Scientist: The target is the bacterial ribonuclease VapC: MIGLDTNVLARYYVADTADAESARQREAARRLIDSGAPLAVSKTALLELEWVMRGYYEFDPGRILRALRHLLALPYVEIEDRAAVEAALSHYESGLDFADAMHHAAYRQCRAMATFDDRRFARRAKRMGLTPPVVQPT

The starting binder is: SSSLLRPTPQAARNARRLQRKFLRLVDAAGGETDIEVILRRNAGKYTAREKQLFRIFFRQYQKGFSFP

Structure prediction before any mutation:
């Protein structure tokens, strides 16, 4: 089983071949990911990938979501904590920040998630009816 | 098969500008291996978005990879 770093995922999904090296890397990433070999993707790689796609390449969330769902749909790719990641993608589709969605989904078995982010994240989580509830420490 | 994403021309230009900023930052850092030390030495020069991308880039750079 081969673990995929953020840079391999970025080369696979982003068509930005500024030079010969990036073009070679993109082709190598395509060969690996399309090979049918057993692959693994961590939650931290997904977090970094979304950040790079949104912050560096300036893709909108809808396009990023389609790429992430494509990755999860590959039959030979094992996703760390797949159920939590799938829940996070649903919340991301509803407009939640991806890191917030990923962290919240990781705490799905807790009675609450505590955060100081009471104006953006906590308010949105309450409006969406998310479980567990998001609370502010007092 | 692939869910390919192509940046707009403006996004590609912005990305190249940020990549150059990152490479200059690392070059000036004189071999420092702790990105938080580097960012602290350059406090006030970069936005929160830029700093977060630089953290991701630095981890990759220490492995011999640069985002285009």
């Amino acid at each position: 089983m081969i673990g995929l770093d953020t840079n391999v995922l970025a080369r696979y999904y982003v068509a930005d071949t500024a030079d010969a090296e990036s073009a070679r890397q993109r082709e190598a990433a395509r060969r690996l990911i399309d090979s049918g070999a057993p692959l693994a993707v961590s939650k931290t790689a997904l977090l970094e990938l979304e950040w790079v796609m949104r912050g560096y390449y300036e893709f909108d969330p809808g396009r990023i979501l389609r790429a992430l769902r494509h990755l999860l749909a590959l039959p030979y790719v094992e996703i760390e904590d797949r159920a939590a990641v799938e829940a996070a993608l649903s919340h991301y589709e509803s407009g939640l920040d991806f890191a917030d969605a990923m962290h919240h989904a990781a705490y799905r078995q807790c009675r609450a998630m505590a955060t100081f982010d009471d104006r953006r994240f906590a308010r949105r989580a309450k409006r969406m009816g998310l479980t567990p509830p998001v609370v502010q420490p007092t | 098969s692939s869910s390919l994403l192509r940046p707009t021309p403006q996004a590609a230009r912005n990305a190249r500008r940020l990549q150059r900023k990152f490479l200059r930052l690392v070059d000036a850092a004189g071999g420092e291996t702790d990105i938080e030390v580097i960012l602290r030495r350059n406090a006030g020069k970069y936005t929160a978005r830029e700093k977060q991308l630089f953290r991701i880039f630095f981890r990759q750079y220490q492995k011999g990879f640069s985002f285009p």

Where do they meet?

Colleague: The binder's first and third helices meet a helical stretch of the target bearing Glu48, Trp51, Val52 and Tyr56. Its N-terminal loop runs along target Tyr13 and Ala15, and its C-terminal tail lies near target Asn7 and Arg11. Every structure and binding outcome here is a computational prediction, not a measurement.

Scientist: If Leu5Met/Ala11Thr/Ala15Ile goes into the binder, is the complex more or less stable?

Colleague: Far less stable, by prediction, with no reliable binding pose. Originally, loop residue Leu5 rests against target Met53, Phe59 and Arg63, while first-helix Ala11 and Ala15 meet target Glu58 and Tyr56. Branched replacements may crowd that helix face, but no single edit can be blamed.

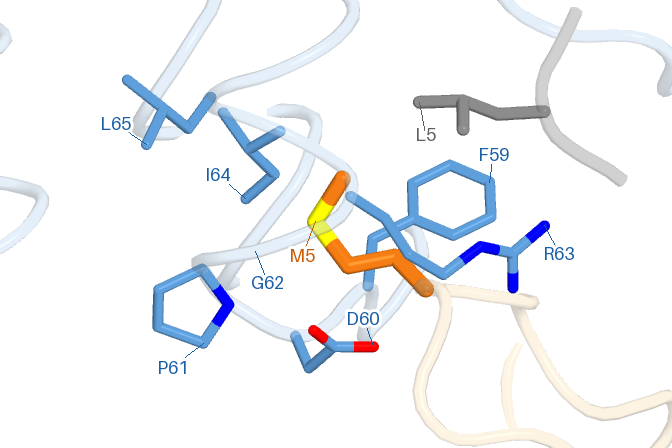
Leu5Met overlaid on the earlier pose near target Phe59 and Arg63, with the old side chain gray, the new one orange and target residues blue. Only one of the repeated predictions is pictured each time, with dashes for its possible hydrogen bonds; only those that persist from model to model count as bonds in the text.

Scientist: Is Ala15Leu alone worth synthesizing for tighter binding?

Colleague: No, it is predicted to bind much worse, again without a trustworthy pose. Binder Ala15 sits against target Tyr56 and hydrogen-bonds to it through the backbone. That close approach probably leaves no room for leucine.

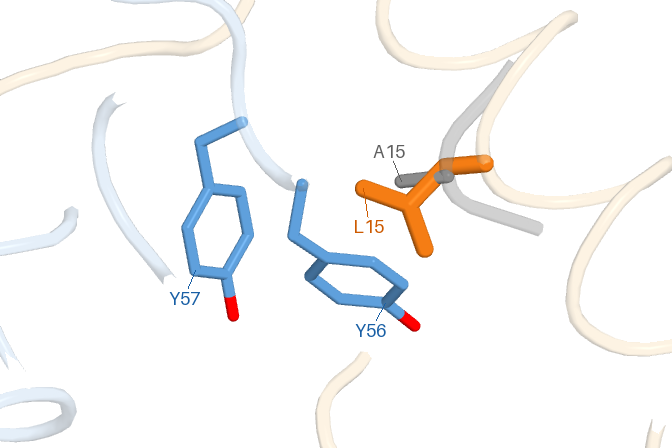
Ala15Leu with target Tyr56 and Tyr57.

Scientist: Would Leu4Met/Asn14Gln/Gln60Ala bind more weakly than the incumbent, our best design so far, or more strongly?

Colleague: Much more weakly, the predictions say, and its placement is uncertain. In the incumbent, Leu4 touches target Tyr13, Ala15 and Arg26. Asn14 in the first helix hydrogen-bonds to target Glu58, and Gln60 in the third to target Asp5 and Asn7. Alanine cannot make those side-chain bonds, though the other edits may also hurt.

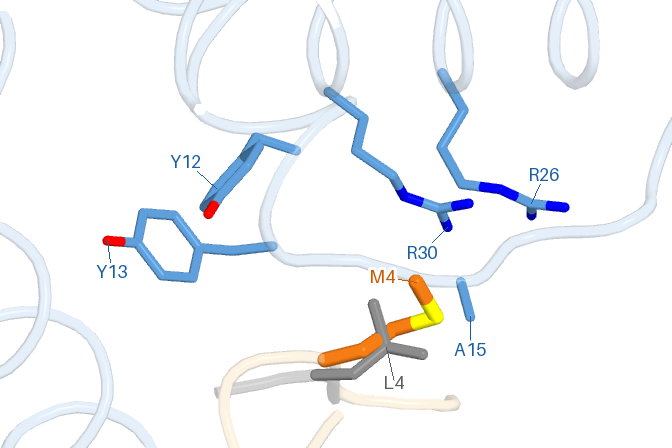
Leu4Met with target Tyr13, Ala15 and Arg26.

Scientist: What does Leu18Met do to the complex's stability?

Colleague: Predicted stability is about equal, so the incumbent stays. Either side chain reaches from the first helix to target Tyr56, and their similar size and hydrophobicity may make them interchangeable.

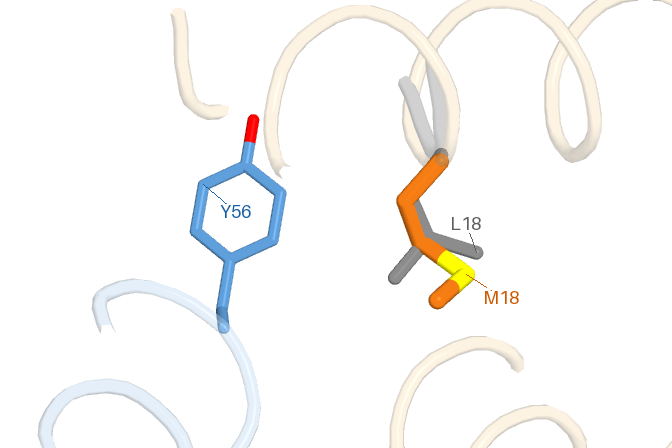
Leu18Met with target Tyr56.

Scientist: Is Arg6Gln worth making?

Colleague: Probably not; predicted binding looks unchanged, and Arg6 stays. In the N-terminal loop, glutamine replaces arginine's contact with target Ala15 with a hydrogen bond to that residue's backbone. The positive charge seems dispensable.

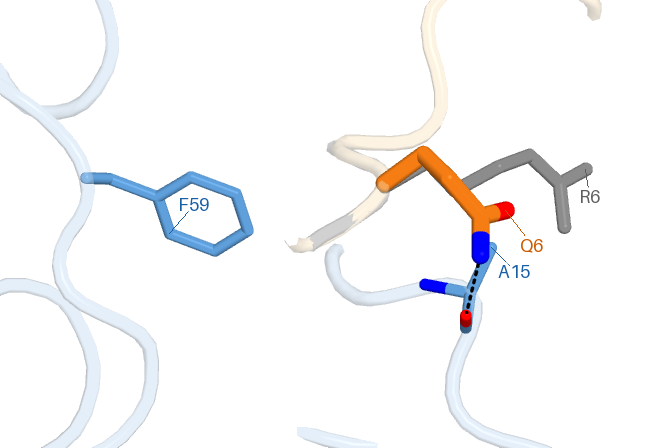
Arg6Gln with target Ala15 and Phe59.

Scientist: Does Pro68Arg weaken or strengthen binding?

Colleague: It is expected to weaken it greatly, and no dependable pose emerges. Pro68 ends the binder's tail, lying against target Arg11 with a backbone hydrogen bond to target Tyr56. A positive side chain beside Arg11 could be repelled.

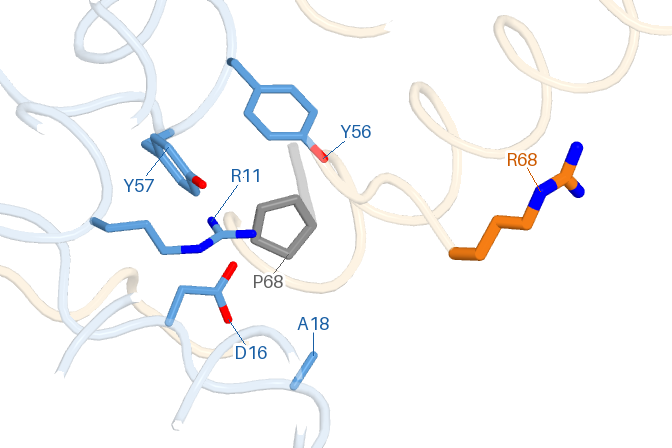
Pro68Arg overlaid on the earlier pose near target Arg11, Asp16 and Tyr56.

Scientist: With Ser2Pro/Gln19Trp/Lys63Gln, is the complex more or less stable?

Colleague: More stable in the prediction, making this the new incumbent. Binder position 2, in the loop, has no consistent contact either way, and first-helix position 19 still only grazes target Tyr56. In the third helix, Lys63's salt bridge with target Asp5 gives way to a faint contact. Binder Phe67 gains a backbone hydrogen bond to target Arg11 but leaves Asn7, and binder Ser3 leaves target Tyr13 and His70. These shifts neither clearly explain the gain nor credit any one edit.

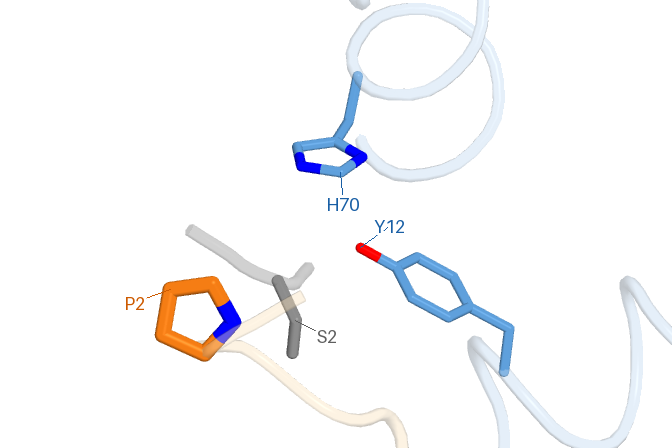
Ser2Pro with target Tyr12 and His70.

Scientist: Would Leu53Met be worth synthesizing?

Colleague: No, its predicted binding is far worse. Leu53, in the third helix, nestles against target Trp51, Gly55 and Tyr56. Methionine keeps those and adds Val52, but binder Arg16 loses a salt bridge with target Asp16, and binder Leu18 leaves target Tyr56. The longer side chain may displace the first helix.

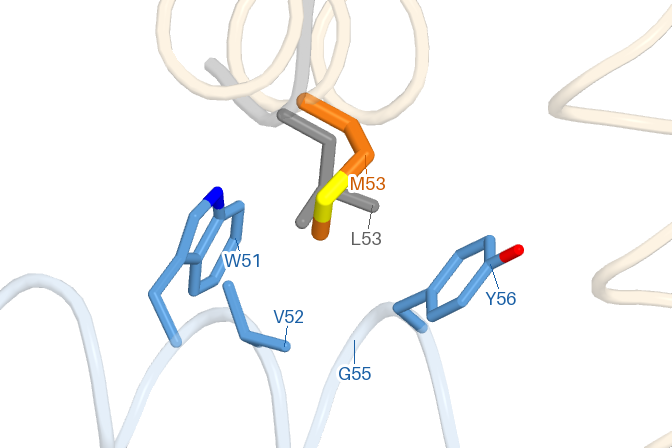
Leu53Met with target Trp51, Val52, Gly55 and Tyr56.

Scientist: Is Phe67Leu weaker or stronger than the incumbent?

Colleague: Much weaker, as modelled. In the tail, Phe67 contacts target Val52 and Tyr56 and makes backbone hydrogen bonds to target Arg11 and Tyr57. Leucine keeps only Tyr56, though binder Pro68 now reaches target Asp16. The larger, flat ring probably holds the tail where its backbone can bond.

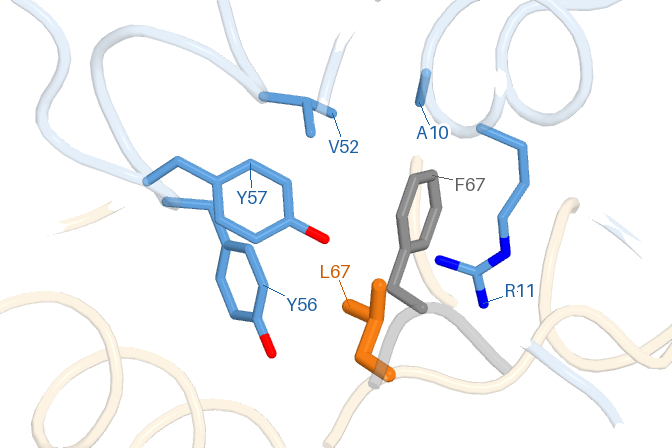
Phe67Leu with target Arg11, Val52, Tyr56 and Tyr57.

Scientist: How stable is the complex with Gln63Phe?

Colleague: Less stable, by prediction. Binder Gln63 brushes target Asp5, whereas phenylalanine finds no lasting contact, and binder Phe67 loses its hydrogen bond to target Arg11. A hydrophobic ring seems poorly suited to this acidic edge.

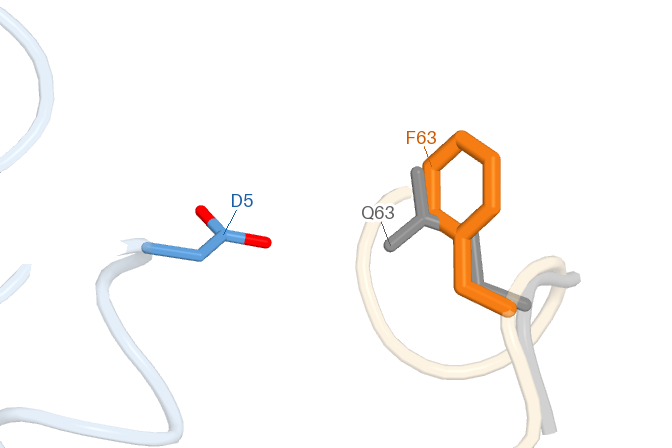
Gln63Phe with target Asp5.

Scientist: Does Asn14Tyr/Ile56Gly/Ser66Asp merit synthesis?

Colleague: No, predicted binding is much worse, with no credible pose. In the incumbent, Asn14 bonds to target Glu58, third-helix Ile56 covers target Glu48, Trp51 and Val52, and the backbone of tail residue Ser66 bonds to target Arg11. Glycine removes packing and tends to destabilize helices, but this round cannot separate the edits.

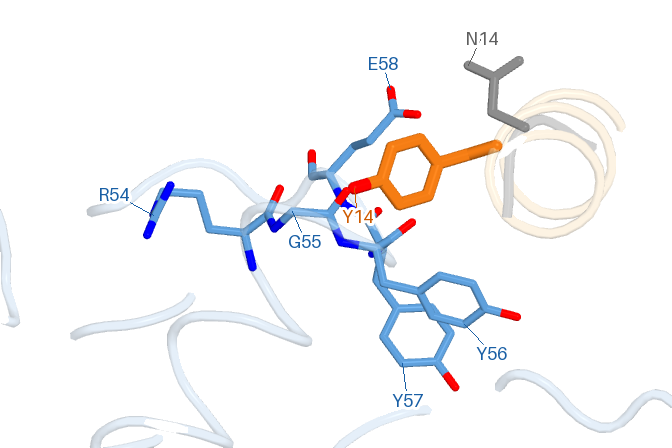
Asn14Tyr overlaid on the earlier pose near target Tyr56, Tyr57 and Glu58.

Scientist: Would Trp19Tyr bind more weakly or more strongly?

Colleague: More strongly, the predictions suggest, and it becomes the incumbent. Tryptophan only skims target Tyr56, while tyrosine settles against it, although binder Leu18 loses its own contact there. The smaller aromatic ring may fit better beside the target's.

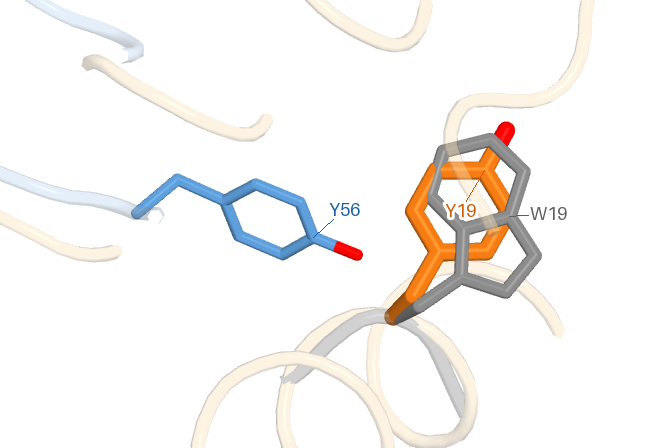
Trp19Tyr with target Tyr56.

Scientist: Does Ile56Thr make the complex more or less stable?

Colleague: Far less stable in the modelling, which cannot place the binder reliably. Threonine keeps isoleucine's branching but is smaller and polar. Together with the glycine variant, this suggests that the patch at target Trp51 and Val52 needs hydrophobic bulk.

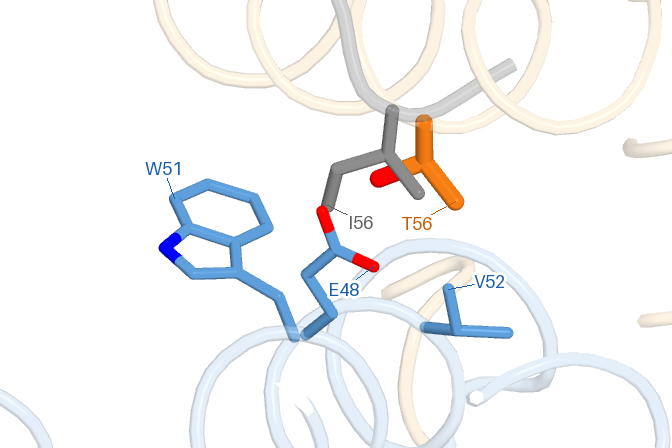
Ile56Thr overlaid on the earlier pose near target Glu48, Trp51 and Val52.

Scientist: Is Pro68Ile worth making for tighter binding?

Colleague: Likely so: it is predicted to bind better and takes over as incumbent. Proline by now only lightly touches target Arg11, Ser22 and Tyr56, and isoleucine just brushes target Asp19 and Tyr56. Binder Pro2 loses contact with target Tyr13 and His70, and binder Ile56 with target Val52. The contacts don't explain the gain, though unlike arginine, isoleucine adds no positive charge.

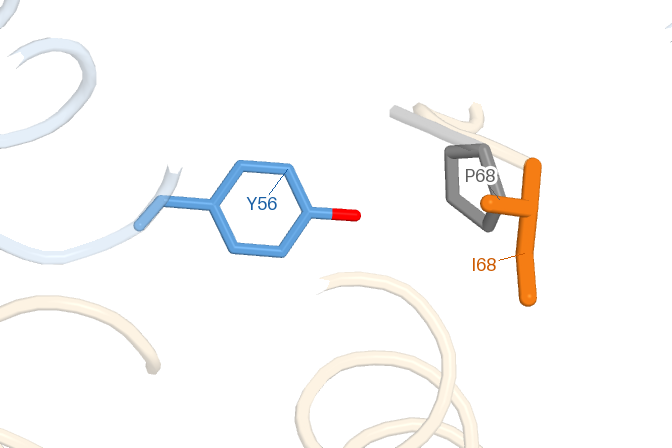
Pro68Ile with target Tyr56.

Scientist: Is Ala15Val weaker or stronger?

Colleague: Much weaker, by prediction. Valine still touches target Tyr56, but the backbone hydrogen bond is gone. Considering the leucine and isoleucine variants too, even modest extra bulk seems to hold the first helix too far away.

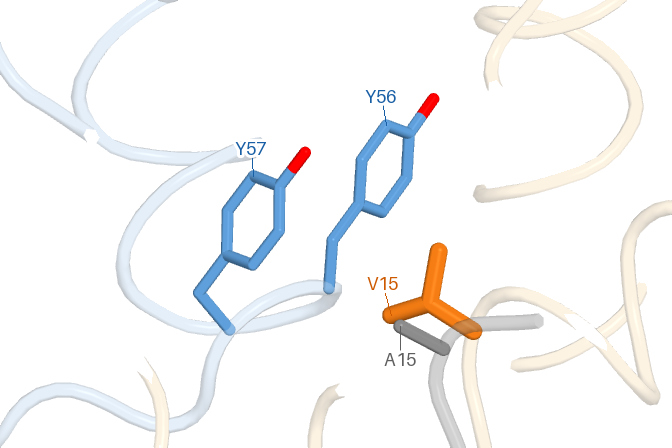
Ala15Val with target Tyr56 and Tyr57.

Scientist: And the complex's stability with Phe65Leu?

Colleague: Predicted to be far lower. Phe65, in the tail, lies against target Asn7, Arg11 and Gln25, while leucine hardly reaches Asn7. Binder Ser66 loses its hydrogen bond to target Arg11, and binder Phe67 leaves target Tyr56. Pro2 and Ile56 regain the contacts lost with Pro68Ile, without compensating. An aromatic face can lie favorably against arginine and amide groups, which may anchor the tail.

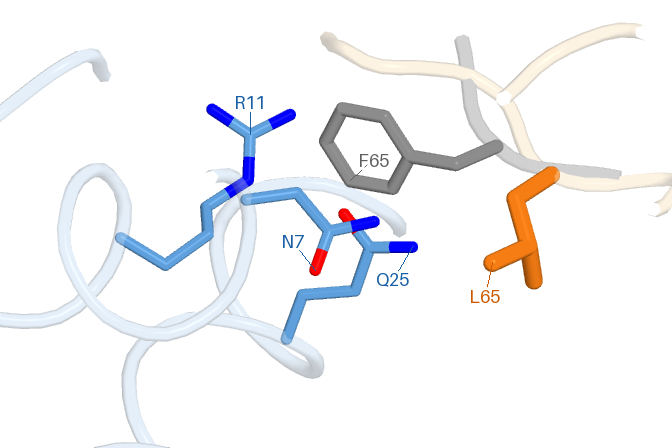
Phe65Leu with target Asn7, Arg11 and Gln25.

Scientist: Which design is best overall?

Colleague: The one carrying Ser2Pro/Gln19Tyr/Lys63Gln/Pro68Ile, predicted to bind far better than the start, with a confidently modelled interface: SPSLLRPTPQAARNARRLYRKFLRLVDAAGGETDIEVILRRNAGKYTAREKQLFRIFFRQYQQGFSFI

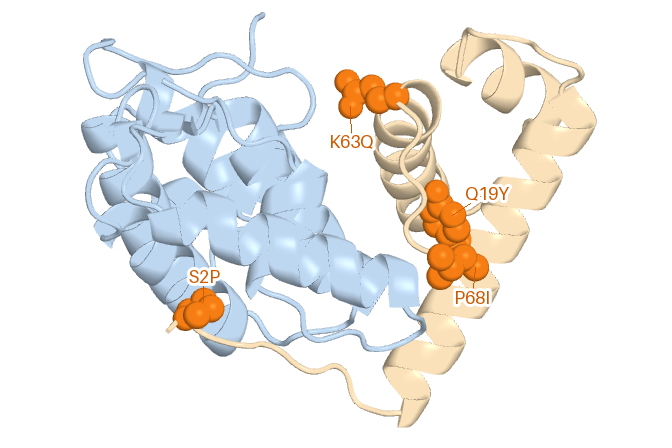
The final complex, with the target pale blue, the binder pale orange and side chains that differ from the start as orange spheres.

Scientist: So what does this target want from a binder?

Colleague: The predictions favor a close fit around target Tyr56: tiny Ala15, tyrosine over tryptophan at binder position 19, and leucine over methionine at 53. They favor hydrophobic Ile56 against target Trp51, and aromatic Phe65 and Phe67, which appear to position the tail's backbone against target Arg11. Isoleucine suits the binder's last position.

The best model also keeps binder Leu5's backbone bonds to target Tyr13 and Ala15, Asn14's bond to target Glu58, Arg59's salt bridges to target Asp5 and Glu48, and Gln60's bonds to target Asp5 and Asn7, though no round tests these individually. Binder positions 6 and 18 tolerate the replacements tried.

The predictions argue against enlarging binder position 15, putting a small or polar residue at 56, trading either tail phenylalanine for leucine, and placing phenylalanine at 63 or arginine at 68.